# Side-chain swaps in a minibinder against a DUF2087 protein

The target is a DUF2087 domain-containing protein from a Bacillota bacterium: MEKKEKVLQTFMPGGQVKAWPAKLSKQLVILDELARDFELGISYEEKEVNDIIANRYEDYCLVRRMFVDLGFMRRENGVYQLLPEQNWPTYVGEE

The starting design is a 92-residue minibinder: SLSPEQEARIKQLLSQVNAADREFRRVMQRLKRLRRQGGSEEAIQEQKREGNELLEQIRALIAELREAGMDPEYVEAYEEQLARFERNLAAQ

Predicted structure:
């Protein structure tokens, strides 16, 4: 919990991603925060996903790809859906 | 330097501002959907009311962060984001 807050203060001051961390563990903290902008049970077109991410960070393609690759979202037939939080990767070791 | 009590209060306030920030962003998403789908003016105004309430909450939380002793540079970042939110909602 303290580690999450330090990462967010460093890389997401004011809720905007200012820099992308080099370490995956810190990237997962950022991704976890960004994923929370999405709602379960909503189907998103790719442009909607891009627009929502772009409100936080300009490199929306990177984030969108990582969401799918790391298990925050699934993509099927051009449609994105947030996965339940229990499916998301853990960060800063096991909880 | 900040006391343990000040640090604990700042962490609590940051958790609250981040939650309100997420809820506001979801309000903006709903407004965009309502306008795209031809939603009623009543539904749009209700979302705007909810958005304004969240902005007032965020403003109060940022003021509490400043009073609790948060680094002014970080407080400024939250104030800048609040200003962007206010402009975005006003444009709806």

The site on the target spans helical residues, including E5, L8, Q9, E33, R36, D37, E48, I52 and R56, and loop residues, including P13 to Q16, F38 and E39. Binder helix 1 makes most of the contacts, while helix 3 lies against the P13 to Q16 loop. Every structure and binding outcome here is computed rather than measured.

Swaps are always in the binder, and each design is built on the best one so far, the current lead.

## Design 1: N18I

N18, in helix 1, only grazes target L8 and E33. Computed against the starting design, N18I is positive for binding and becomes the current lead. I18 rests against target L8, and helix 3's Y78 gains a hydrogen bond to target Q9. A hydrocarbon side chain probably covers the leucine better than a polar amide does.

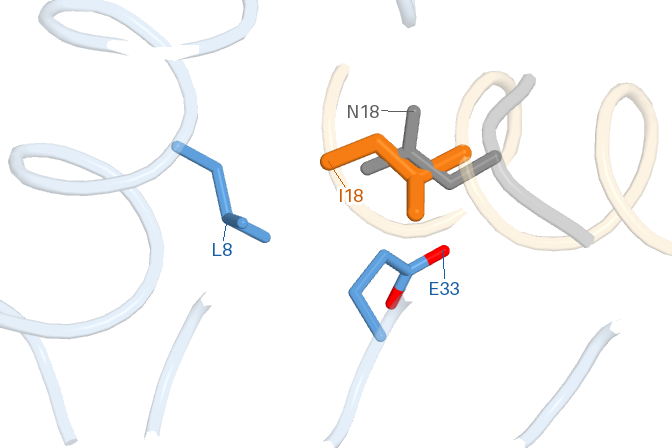
N18I beside target L8 and E33, with the old side chain gray, the new one orange and target residues blue. Dashes in these pictures mark polar contacts in a single prediction; a bond that most other predictions lack is treated as absent in the text.

## Design 2: R22Y

R22, a turn further along, forms a salt bridge with target E33 and leans on target R36 despite their shared charge. The prediction places R22Y below the current lead. Tyrosine keeps the contact with target R36 but loses the salt bridge, which suggests that pairing with the acid outweighs the nearby repulsion.

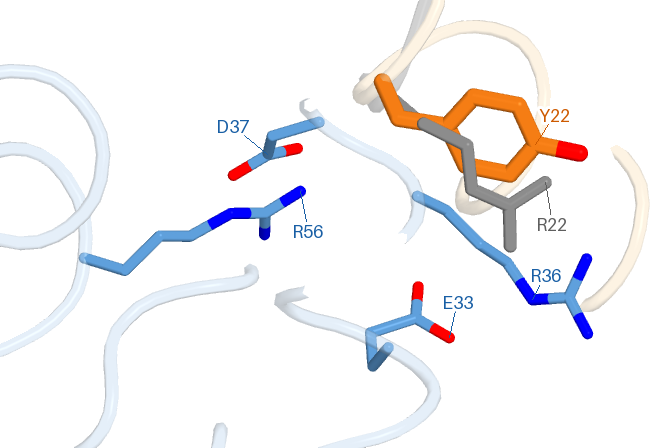
R22Y with target E33, R36, D37 and R56.

## Design 3: Y78F

Y78 hydrogen-bonds to target Q9 and lies against target G14. With Y78F, modelled engagement of the target is essentially unchanged, so the lead stands. The ring still covers target G14, and the lost hydrogen bond appears to be worth little.

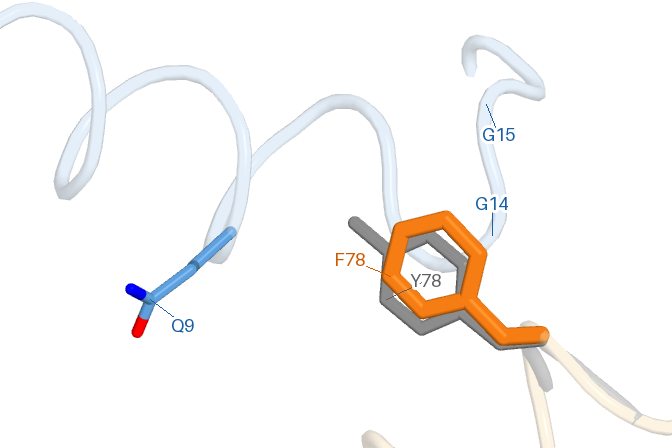
Y78F with target Q9, G14 and G15.

## Design 4: D21S

D21, in helix 1, forms a salt bridge with target R56. D21S severely compromises predicted affinity. Serine makes no lasting contact, and binder R25 loses its hydrogen bonds to target Q16 and the backbone of target N55. Because R25 sits near the similarly charged target R56, the aspartate may both grip the target and help these arginines tolerate each other.

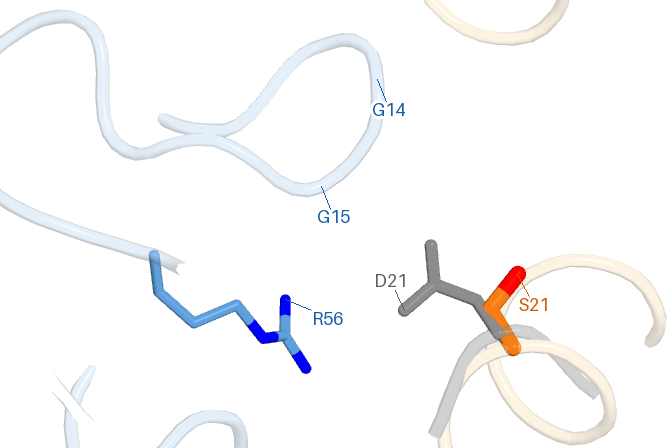
D21S with target G14, G15 and R56.

## Design 5: K11R, I18P, R30L and A77L

In helix 1, K11 touches target E5, I18 touches target L8, and R30 pairs with target E39. In helix 3, A77 sits against target P13. Together, these swaps are expected to lower affinity sharply, and the model cannot place the binder reliably. Proline is a natural suspect because it disrupts helical hydrogen bonding, but no swap can be singled out.

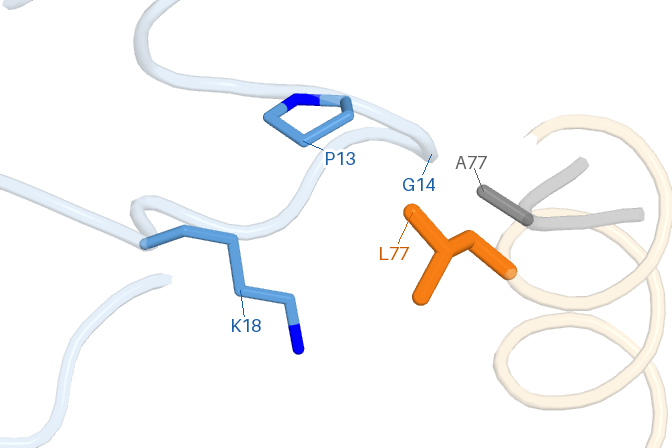
A77L with target P13, G14 and K18.

## Design 6: R33F

R33, late in helix 1, forms a salt bridge with target E48. R33F weakens predicted binding. The phenylalanine finds no stable partner, probably because an uncharged ring has little to offer an acidic patch.

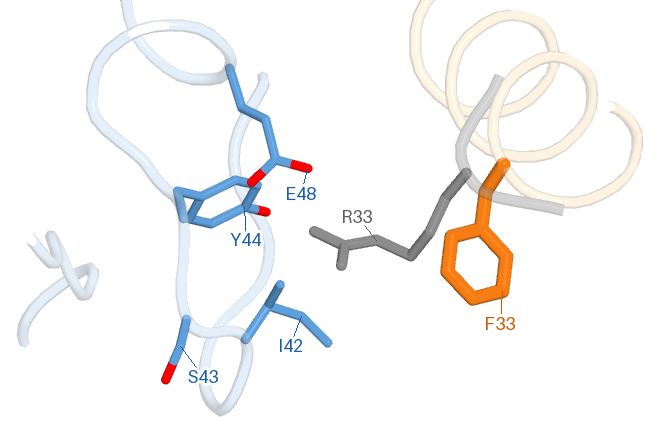
R33F with target I42, S43, Y44 and E48.

## Design 7: Q81S

Q81, in helix 3, touches target G14 and hydrogen-bonds to target Q16. Computed against the current lead, Q81S is flat for binding and is not kept. Serine hydrogen-bonds to the backbone of target G14, while binder R84 takes over the bond to target Q16. This loop seems to accept more than one polar arrangement.

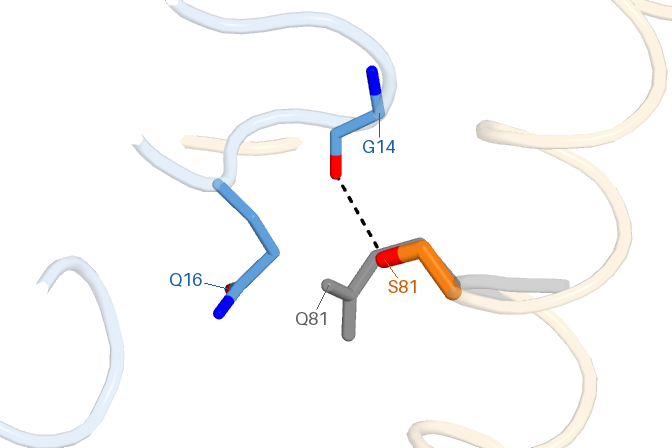
Q81S with target G14 and Q16.

## Design 8: R26S

R26, midway along helix 1, hydrogen-bonds to the backbone of target R36. The model puts R26S below the current lead. Serine loses touch with the target, and the salt bridge from binder R30 to target E39 also disappears. Reaching that backbone probably takes a long hydrogen-bond donor.

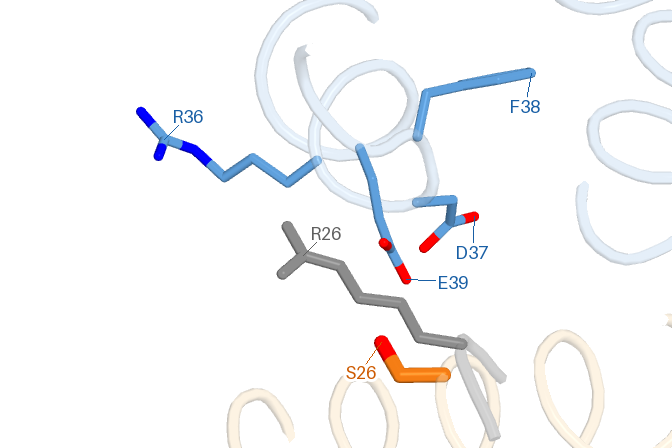
R26S with target R36, D37, F38 and E39.

## Design 9: D21M

Here methionine replaces D21, the partner of target R56. Predicted engagement wanes, though less than with serine. M21 merely brushes target G14, and binder R25 again loses its bonds to target Q16 and N55. A small polar residue and a longer nonpolar one both fall short, pointing to the negative charge as what matters.

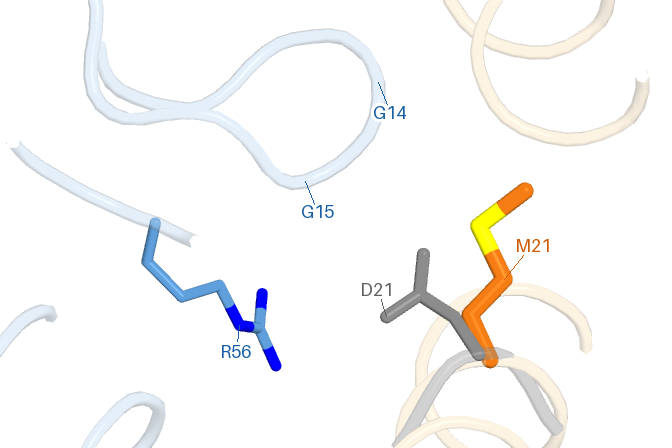
D21M with target G14, G15 and R56.

## Design 10: K32S

K32, in helix 1, forms a salt bridge with target D51. K32S largely spares predicted affinity, and the lead stays as it is. Serine does not replace the contact. Salt bridges at the edge of a site often add little because water serves both charges nearly as well, which may be the case here.

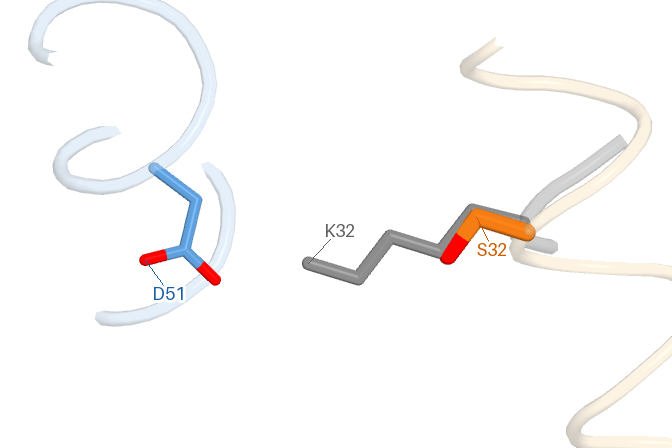
K32S with target D51.

## Design 11: Q29N

Q29, in helix 1, hydrogen-bonds to the backbone of target D37 and rests on target I52. Q29N is expected to raise affinity, and it joins I18 in the current lead. Asparagine keeps the same contacts, while binder R26 settles against target D37 and binder K11 pairs with target E2. The shorter amide may give up less flexibility on binding, though the contacts alone do not establish the cause.

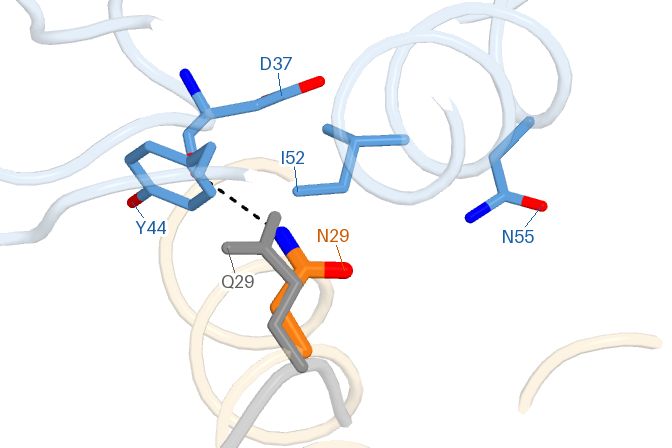
Q29N with target D37, Y44, I52 and N55.

## Design 12: I18A

I18 provides the nonpolar contact with target L8. I18A greatly weakens modelled binding. Alanine no longer reaches the leucine and only skims target E33, while binder R25 and N29 lose hydrogen bonds to the target backbone. Bulk at position 18 apparently helps seat a whole stretch of helix 1.

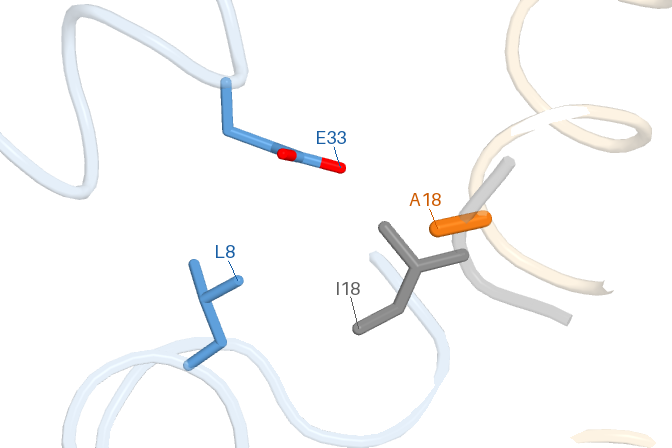
I18A with target L8 and E33.

## Design 13: R36N

The binder's own R36 shares target E48 with binder R33. Computed against the current lead, R36N comes out about even and is not adopted. Asparagine loses the salt bridge, but R33 remains and is probably the more important partner for that acid.

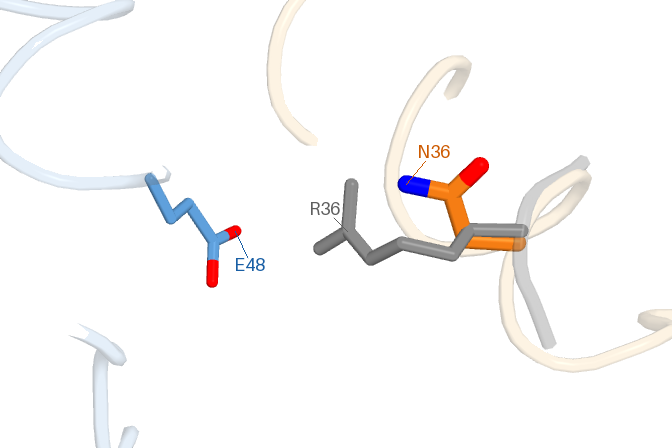
Binder R36N with target E48.

## Design 14: R26S, R36A, Y74R and E79R

Binder R26 contacts target D37 and the backbone of target R36, and binder R36 pairs with target E48. In helix 3, Y74 lies across target Q9 and P13, while E79 has no regular partner on the target. The prediction places this combination far below the current lead, with no dependable bound structure. R26S was unfavorable alone and probably contributes, but the other swaps' shares are unknown.

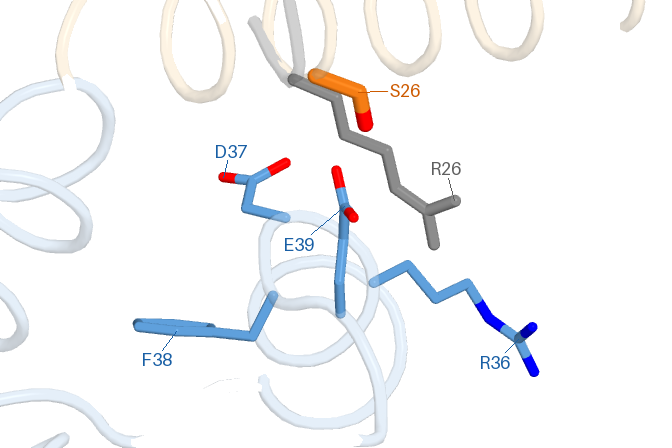
R26S with target R36, D37, F38 and E39.

## Design 15: I18R, R22Y, E23K and Q81E

I18 rests on target L8. R22 pairs with target E33 but lies near the positive target residues K4 and R36. E23, also in helix 1, makes no lasting contact, and Q81 touches target G14 and Q16. With these swaps, modelled engagement intensifies, and all four enter the current lead.

R18 keeps the contact with target L8 and forms salt bridges with target E5 and E33, although it is close to target K4. Y22 lies against target R36, E81 hydrogen-bonds to target Q16, and K23 stays unengaged. R22Y was unfavorable alone, so a plausible reading is that R18 takes over target E33, freeing position 22 to be neutral. No individual swap can be given the credit.

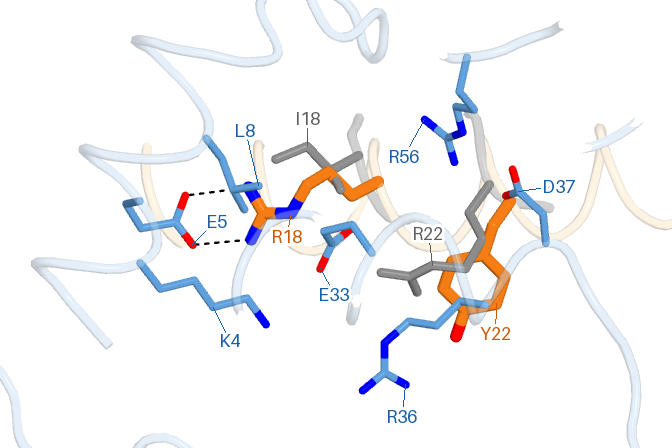
R22Y and I18R with target K4, E5, L8, E33, R36, D37 and R56.

## Design 16: R33L

R33 now hydrogen-bonds to the backbone of target S43 as well as pairing with target E48. R33L compromises predicted affinity. Leucine gives up these interactions and keeps only a faint contact with the acid. As with phenylalanine, nonpolar bulk seems a poor substitute for a charged donor.

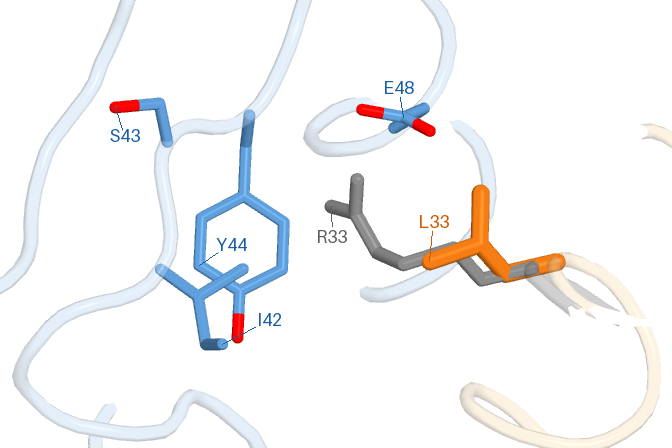
R33L with target I42, S43, Y44 and E48.

## Design 17: R36H, M70Q, Y78Q and E81L

Binder R36 pairs with target E48, and M70, in a binder loop, touches target Q9. Y78 covers target G14, and E81 hydrogen-bonds to target Q16. This set is expected to lower affinity. H36 and Q70 disengage, Q78 and L81 only graze the glycine-containing target loop, and binder A77 leaves target P13. Since R36N was tolerated, a looser hold by helix 3 is the likelier cause, though no swap is isolated.

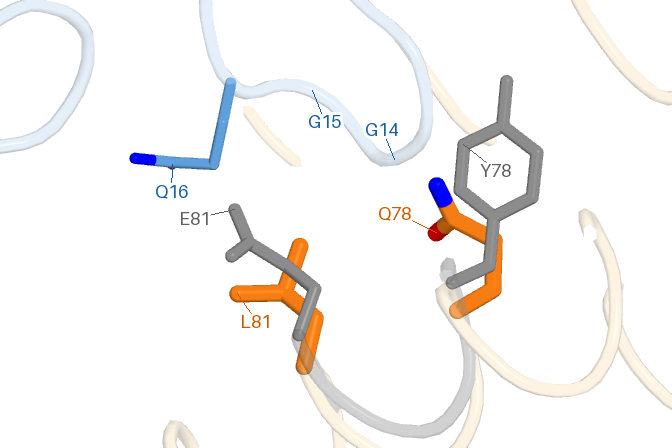
Y78Q and E81L with target G14, G15 and Q16.

## Design 18: R26K

R26 hydrogen-bonds to the backbone of target R36 and F38 and lies along target D37 and E39. R26K weakens predicted binding. Lysine still touches the acids but loses the backbone bonds, and a new hydrogen bond from binder Y22 to target E33 does not compensate. Taken with R26S, this suggests that the position needs arginine's broad array of donors as well as its length and charge.

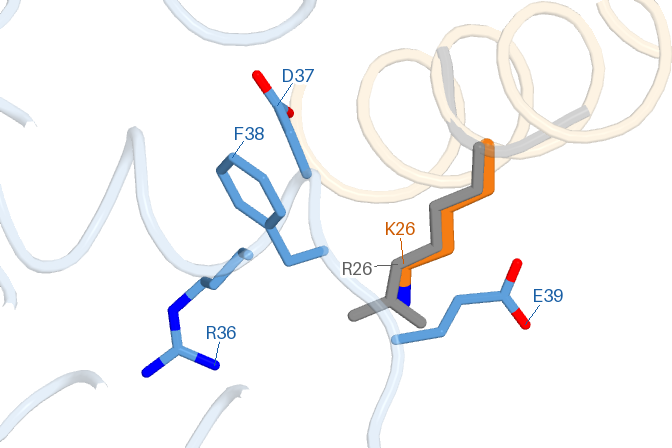
R26K with target R36, D37, F38 and E39.

## Design 19: Y22E

Y22 lies against target R36. Computed against the current lead, Y22E is strongly negative for binding. Glutamate still touches that arginine but forms no salt bridge, and binder D21 loses its pairing with target R56. An added negative charge near target E33 and D37 probably unsettles this part of the helix.

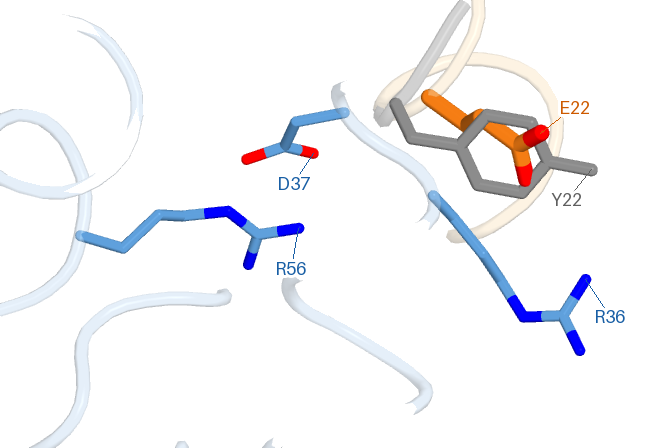
Y22E with target R36, D37 and R56.

## The final design

Design 15 is the best overall. It differs from the start by N18R, R22Y, E23K, Q29N and Q81E, has a confidently modelled interface, and is predicted to bind far better.

Its sequence is: SLSPEQEARIKQLLSQVRAADYKFRRVMNRLKRLRRQGGSEEAIQEQKREGNELLEQIRALIAELREAGMDPEYVEAYEEELARFERNLAAQ

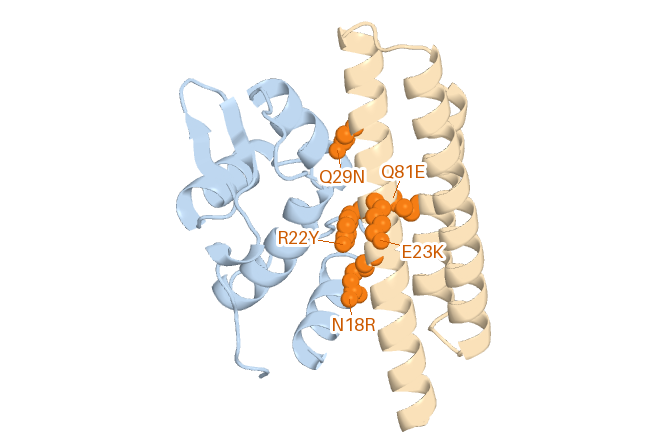
The final complex, with the target pale blue, the binder pale orange and side chains that differ from the start shown as orange spheres.

## What this target wants from a binder

The predictions favor a helix 1 that matches the target's charges position by position. Position 18 needs enough bulk to reach target L8, from isoleucine or, in the best combination, an arginine that also pairs with target E5 and E33. Position 21 favors aspartate opposite target R56. Arginine is preferred at 26 for the backbone of target R36 and F38, and at 33 for target E48. Asparagine suits position 29, between target D37 and I52. Tyrosine at 22 is favored only in the combination that includes R18.

On helix 3, the models support an aromatic ring at 78 over target G14 and tolerate different polar residues at 81. The salt bridges from binder positions 32 and 36 appear individually dispensable.

The predictions argue against alanine at 18, losing the acid at 21, adding one at 22, serine or lysine at 26, and nonpolar residues at 33. Proline within helix 1 is also best avoided on general grounds, although it was tried only alongside other swaps.